User: The site on this CMP/dCMP-type deaminase domain-containing protein mixes histidines, arginines and serines with prolines and other greasy side chains, mostly on loops. A helical minibinder has to cover the nonpolar patches without stranding the polar groups between them.

Target sequence: MPRLTRDQWAMQMAQLTGQRSTCLRREVGCVLLNERGHVLSTGYNGVTAGMPHCNEMVGVERKDWDFVTNPPPEFPHACPGARAPSGTNLDGCHALHAEQNALLQCKDPWSIHAAYVTASPCMTCTKLLLNTSCQRIVFLEPYPHSAAQNLWESAGRLWEHFIDR

Starting binder: GKSLAEQPIEILEKMLALLKKGISLDDEESLYLIFQEDIVFERMVYGGPDIDEKDMAKMMELSKEVVEANKELLAQ

Predicted structure:
Amino acid sequence: MPRLTRDQWAMQMAQLTGQRSTCLRREVGCVLLNERGHVLSTGYNGVTAGMPHCNEMVGVERKDWDFVTNPPPEFPHACPGARAPSGTNLDGCHALHAEQNALLQCKDPWSIHAAYVTASPCMTCTKLLLNTSCQRIVFLEPYPHSAAQNLWESAGRLWEHFIDR
Amino acid sequence: GKSLAEQPIEILEKMLALLKKGISLDDEESLYLIFQEDIVFERMVYGGPDIDEKDMAKMMELSKEVVEANKELLAQ
Repeated sequence: MPRLTRDQWAMQMAQLTGQRSTCLRREVGCVLLNERGHVLSTGYNGVTAGMPHCNEMVGVERKDWDFVTNPPPEFPHACPGARAPSGTNLDGCHALHAEQNALLQCKDPWSIHAAYVTASPCMTCTKLLLNTSCQRIVFLEPYPHSAAQNLWESAGRLWEHFIDR
Repeated sequence: GKSLAEQPIEILEKMLALLKKGISLDDEESLYLIFQEDIVFERMVYGGPDIDEKDMAKMMELSKEVVEANKELLAQ
């Protein structure tokens, strides 16, 4: 069985990291490598440390529901975006993106060479990575963030869709 | 109801239309569309049902055209 390439290995690690996500909507993982291929940090999308996870259930009934201040007992900590009616305001999610959490755990952002993300990054995450030494964004699931891609590539850095095998 | 791909395709087409008029992604007129693009695709990643492969392919093709058109415009 052939040895995994660095990109294959790192992307599988990003996928595994994303399985730790507590987001009710979609799991995303991120892995940051230095130039030598060492893991600097990992991250998955989720609420900030110390806050309840969106998928936690509490079995206490309450009459006066408010998803932000007095959530229902099934998902008392679900973010406002998870509770909104279908097709309405989804901006109420309190979770941080996997890239943001990976960066916050990275002790040396100036050593970052490559970011492996299971979904292509949004503009905010792209700007954060641009302000590090990161030269490669490698993503598994492409989403058309055209302005983010343009900004990244205008800095001479690589925006790469990972194709396994 | 509308396809979840309909909004993102419309945004990308509007961005491309501005670029064909000589309005780059750095221009103030592009700011609202860039904001909409970011919100809508974030919703696709984190919120909605899976997008049909045909619609995703169309969005990725339009995204490539937007990036290429902006690079050509800025090279002038």

How does the binder sit?

Model: Its second helix runs along the target's loops, including those bearing H97 and Y143. Its third helix reaches from target P144 to the helix carrying S146, N150 and E153. All structures and outcomes here are computed, and none has experimental confirmation. Each mutant is compared with the working design, the best binder sequence up to that point.

User: Is the D38A/E42I mutant a poorer binder than the starting design?

Model: Yes, it is predicted to be far poorer. On the binder's second helix, D38 hydrogen-bonds to the backbone of target M123, and E42 to target H97. Neither new side chain can make such bonds, and the mutant has no reliable placement. The blame cannot be divided between the replacements, and both are dropped.

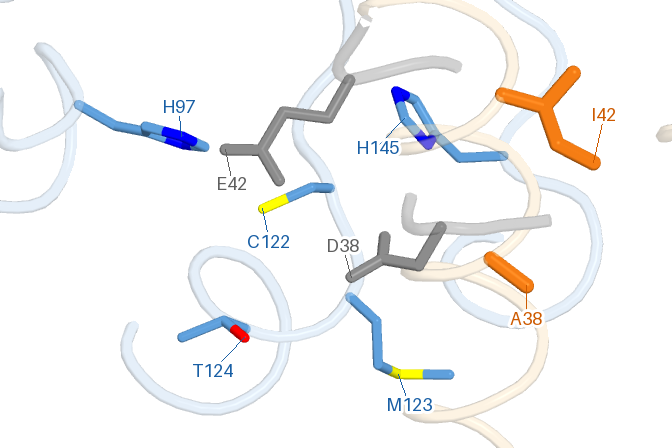
D38A/E42I near target H97 and M123, with old side chains gray, new ones orange and target residues blue. Here and below, any dashes link polar atoms that lie close in one sampled model; the text counts only contacts that most of the models share.

User: Could Y46N give a tighter hold on the target?

Model: No, the modelled hold is much looser. Y46, on the second helix, rests against target V28, N45 and H97. With asparagine, no dependable pose emerges, perhaps because a small polar amide suits this partly greasy spot badly. Tyrosine stays.

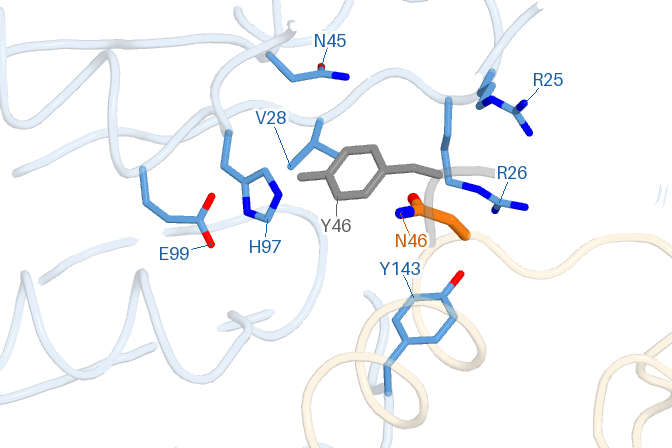
Y46N beside target V28, N45 and H97.

User: Is the S63W version a better binder than the working design?

Model: No, it is expected to be much poorer. S63, on the third helix, lies against target P144. Tryptophan can stack well on proline, but this mutant docks with little certainty, suggesting there is no room for its rings. Serine is kept.

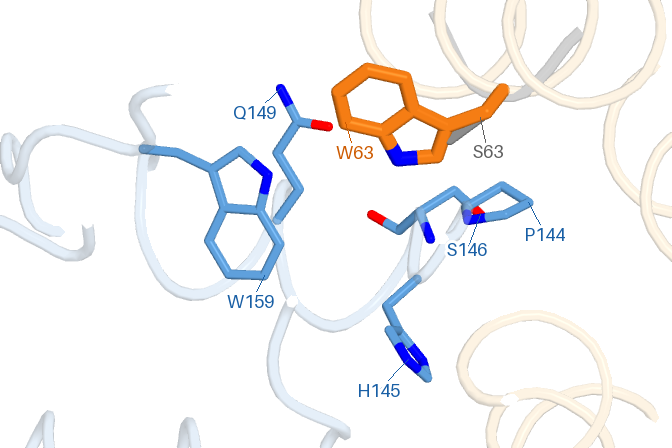
S63W with target P144, H145 and S146.

User: Evaluate the effect of K71L on affinity.

Model: Predicted affinity decreases. K71, on the third helix, forms a salt bridge with target E153. Leucine offers that carboxylate no opposite charge, which may explain why the mutant's pose is uncertain. Lysine remains.

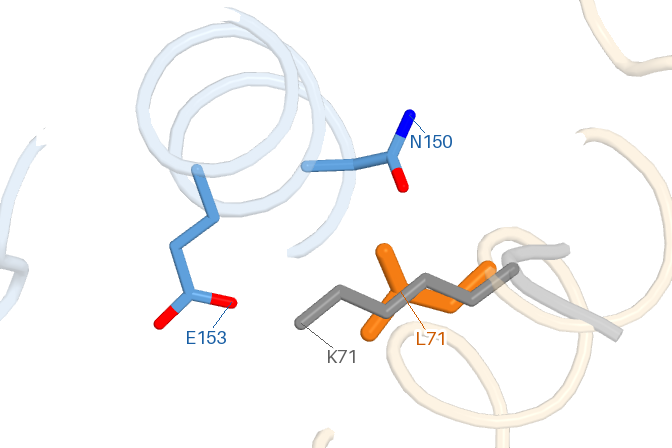
K71L near target N150 and E153.

User: What's the verdict on P8L/V45I?

Model: Favourable: predicted binding improves greatly. On the second helix, I45 keeps valine's backbone hydrogen bond to target R26 and its contact with Y143, while the extra carbon reaches A119. On the first helix, L8 grazes target P144, where proline had no consistent partner.

Elsewhere, binder D38 gains a hydrogen bond to target H145 and binder F41 meets target S120, while binder Y46, M60 and S63 lose touch with target N45, Y143 and P144, respectively. Fuller packing plausibly helps, though neither replacement can be credited alone. Both enter the working design.

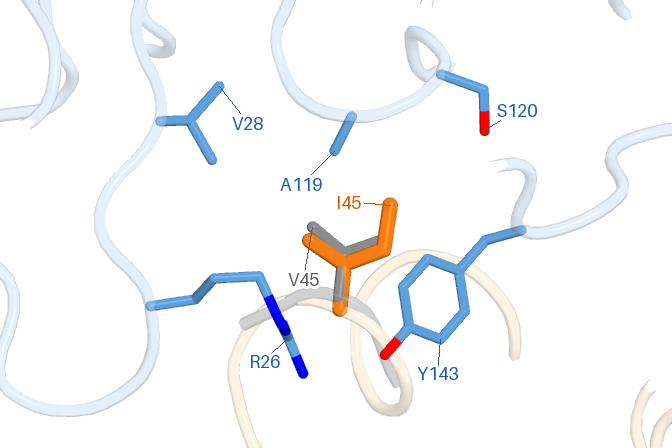
V45I among target R26, A119 and Y143.

User: Is G47E/N70S a poorer binder than this new working design?

Model: No, it is predicted to be equivalent. On the second helix, glycine's backbone hydrogen bond to target R25 gives way to a glutamate salt bridge with R25 and a hydrogen bond to S86. On the third, S70 hydrogen-bonds to target N150, which asparagine leaned against. The new bonds may only repay the cost of shedding water. Neither replacement is kept.

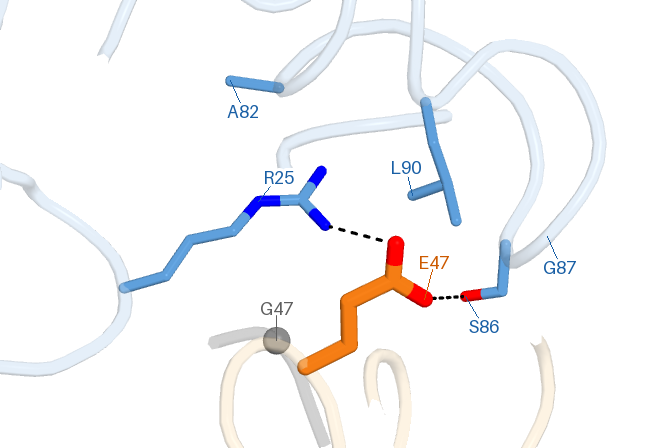
G47E next to target R25 and S86.

User: Could R43N tighten the hold?

Model: No, the computed hold stays similar. R43, on the second helix, only brushes target G87, whereas asparagine settles against it and hydrogen-bonds to its backbone. The long, charged side chain seems dispensable, but the exchange brings no advantage, so R43 stays.

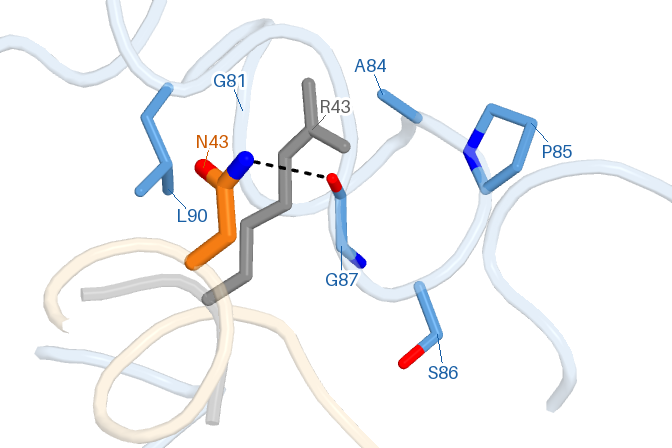
R43N by target S86, G87 and L90.

User: Does the E37M version bind better than the working design?

Model: No, it is predicted to bind far worse. From the second helix, E37 touches target H145 and hydrogen-bonds to the S146 side chain and the backbone of S146 and A147. These residues begin a helix, where exposed backbone NH groups welcome a carboxylate. Methionine has similar reach but probably cannot cap them, and no convincing pose is found. E37 is retained.

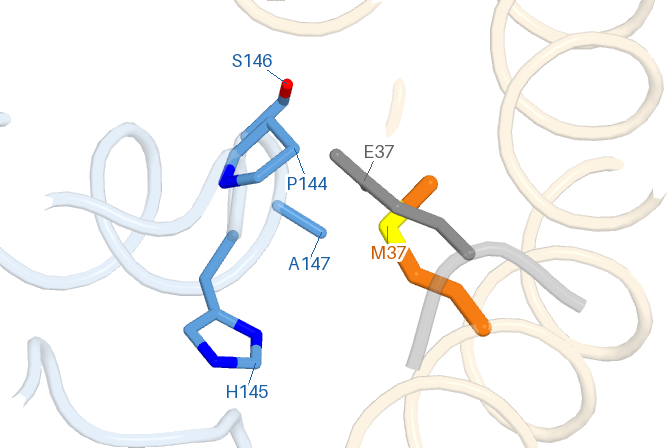
E37M facing target H145, S146 and A147.

User: How does V67I affect affinity?

Model: It has no discernible effect on predicted affinity. Either side chain on the third helix lies against target S146 and Q149, while binder M60 loses contact with target P142. The added carbon finds no new partner, and valine stays.

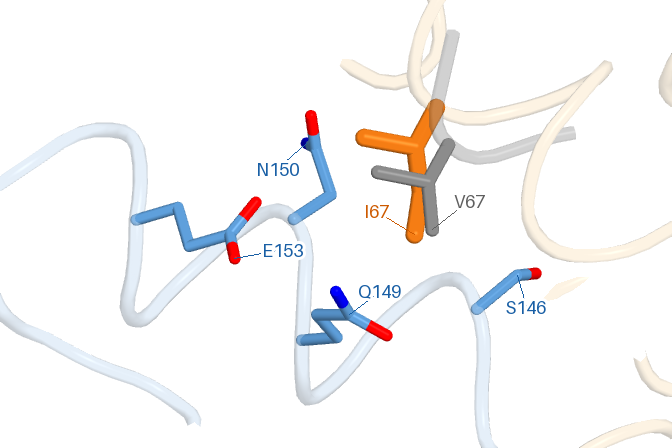
V67I against target S146 and Q149.

User: What's the verdict on F41I?

Model: Neutral, with modelled binding unchanged. On the second helix, F41 spans target S120, P121, C122, Y143, P144 and H145. Isoleucine keeps only the Y143 to H145 stretch, and binder D38 loses its grip on H145. New packing by binder L8, Y46 and M60 on target P144, R26 and Y143, respectively, may compensate. The replacement is not adopted.

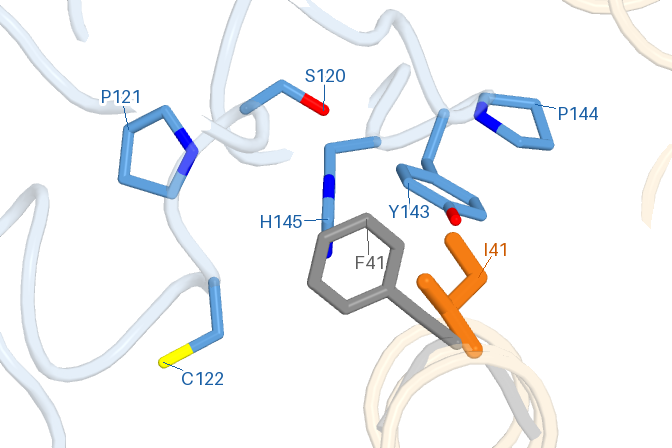
F41I between target S120 to C122 and Y143 to H145.

User: Is the I34V/V67I mutant a poorer binder?

Model: No, the prediction makes it equivalent. V34, on the second helix, still touches target A147, and I67 again meets target S146 and Q149. Both sites apparently tolerate a small change in size. The working design stands.

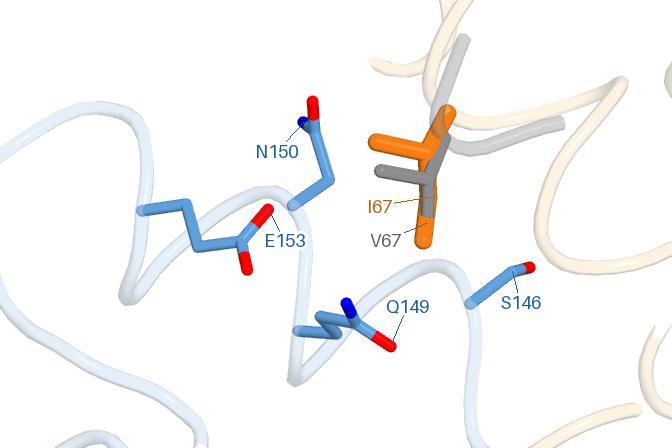
V67I alongside target S146, Q149 and N150.

User: Could E37Q/E42K give a tighter hold?

Model: No, a far looser hold is predicted. The binder shifts, losing E37's bonds to target S146 and A147 and E42's bond to target H97. Q37 now skims target R20, and K42 sits near that same arginine, positive against positive. Neutralizing one acid and reversing the other probably undoes the original anchoring, though their shares are unknown. Both glutamates stay.

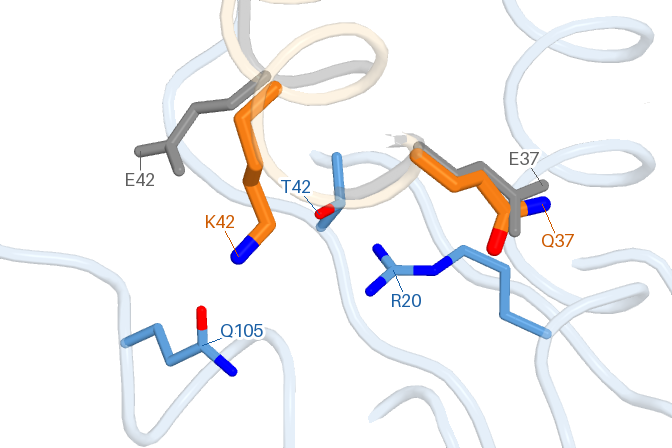
E37Q/E42K with target R20, T42 and Q105.

User: Is the Y46V version the better binder?

Model: No, the two are on par in the prediction. Valine gives up tyrosine's contacts with target V28 and H97 and touches L90 instead, while binder S63 returns to target P144. The ring is therefore not essential here. Valine's nonpolar surface may explain the contrast with asparagine, although that mutant lacked P8L/V45I. Y46 is kept.

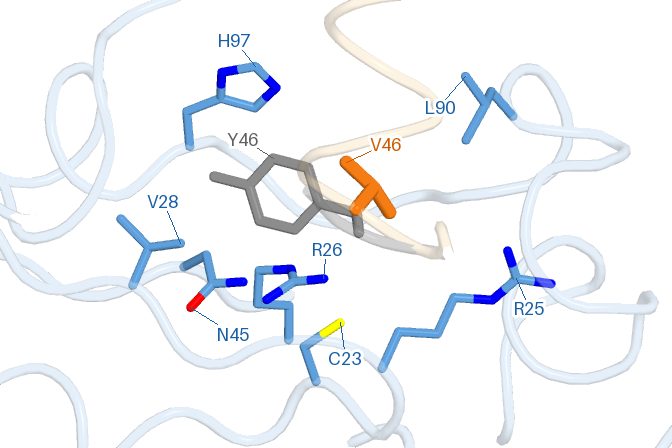
Y46V amid target V28, L90 and H97.

User: Evaluate the effect of M15Q on affinity.

Model: Computed affinity shows no discernible change. Methionine and glutamine on the first helix both make only glancing contact with target S146, so polarity here probably matters little. M15 remains.

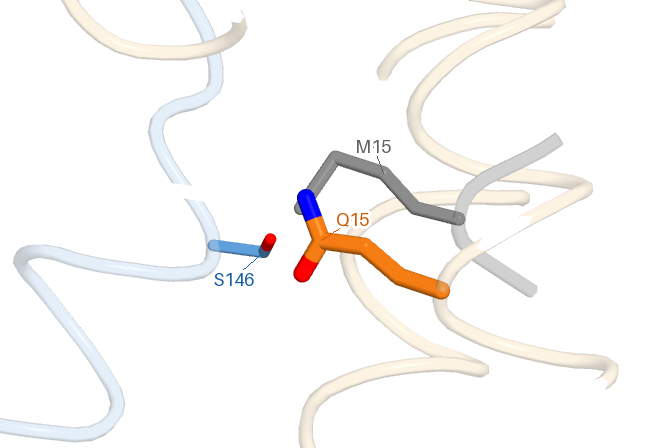
M15Q near target S146.

User: And the verdict on F41L/R43Q?

Model: Neutral, with predicted binding about the same. Of phenylalanine's partners, L41 retains only target P144 and H145, while Q43 trades a faint contact with target G87 for packing on L90. Binder E37 loses contact with target H145, and binder D38 loses its bond to H145 and its packing on M123. Binder L8 and S63 settle on target P144, and binder M60 on target Y143, perhaps balancing the losses. Neither replacement goes forward.

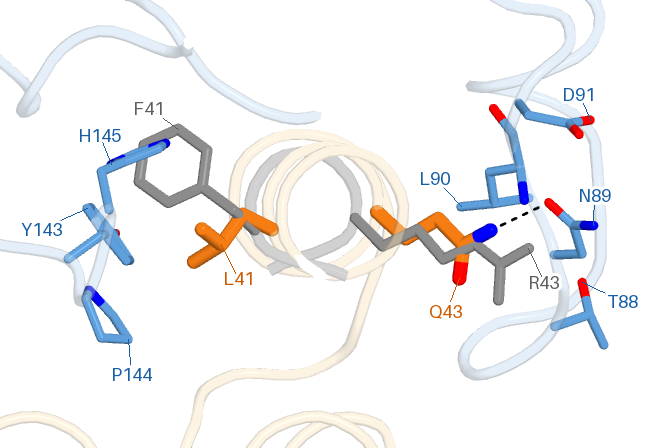
F41L/R43Q with target L90, P144 and H145.

User: Is the L8N mutant a poorer binder?

Model: No, it is modelled as equivalent. Asparagine just grazes target P144, as leucine does. This hints that V45I drove the earlier gain, although losing proline could also have mattered. L8 stays.

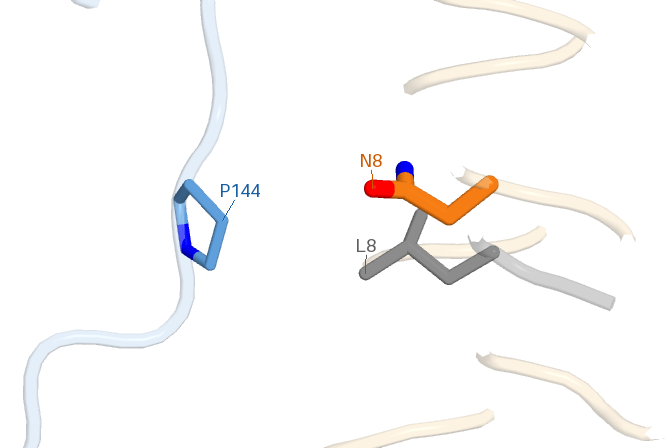
L8N beside target P144.

User: Could R43Y tighten the hold?

Model: No, the expected hold is much looser. Arginine makes only light contact with target G87, yet tyrosine leaves the binder without a trustworthy pose. Since asparagine is tolerated, as is glutamine alongside F41L, the stiff, bulky ring may crowd this target loop. R43 is retained.

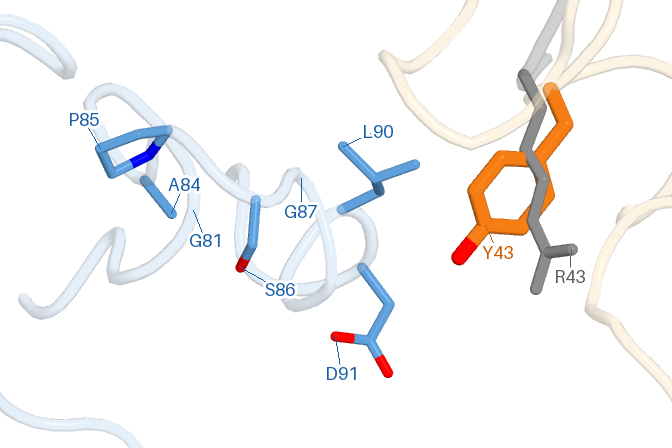
R43Y at target S86, G87 and L90.

User: Is the F41H version a better binder than the working design?

Model: Yes, it is predicted to be better. Histidine keeps a flat ring against target P121, C122, Y143 and H145, gives up P144, and hydrogen-bonds to both the backbone and side chain of S120. Binder L8 now rests on target P144, and binder M56 on target P142. Phenylalanine, isoleucine and leucine perform alike here and none can make those side-chain bonds, so satisfying S120 is the likely advantage. F41H is carried forward.

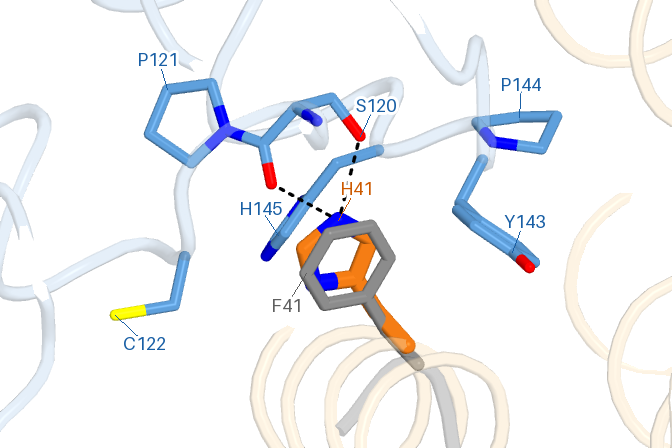
F41H among target S120, P121, C122, Y143 and H145.

User: Which design comes out best overall?

Model: The one carrying P8L/F41H/V45I. It is predicted to bind far better than the starting design, with a confidently modelled interface.

Final binder: GKSLAEQLIEILEKMLALLKKGISLDDEESLYLIFQEDIVHERMIYGGPDIDEKDMAKMMELSKEVVEANKELLAQ

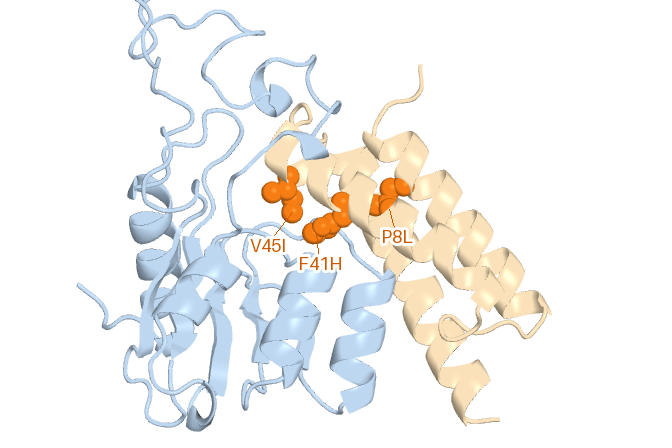
The whole final complex, with the target pale blue, the binder pale orange and the side chains of P8L/F41H/V45I as orange spheres.

User: What does this target want from a binder?

Model: The predictions favour a second helix that combines well-placed polar groups with compact packing. Binder position 37 wants a carboxylate to cap the target helix at S146 and A147, and position 41 a histidine that both packs and bonds to target S120. Acids at binder 38 and 42, facing target M123, H145 and H97, look worth keeping, though the evidence comes only from paired replacements.

Isoleucine at binder 45, against target A119 and Y143, is favoured together with P8L. Position 46 accepts tyrosine or valine. On the third helix, the predictions favour a small residue at 63 and lysine at 71, opposite target E153. Binder positions 8, 15, 34 and 67 tolerate the replacements tried, and extra polar bonds from 43, or from 47 and 70 together, bring no clear gain.

The things to avoid are bulky aromatics at binder 43 and 63, asparagine at 46, and nonpolar side chains in place of the charges at 37 and 71.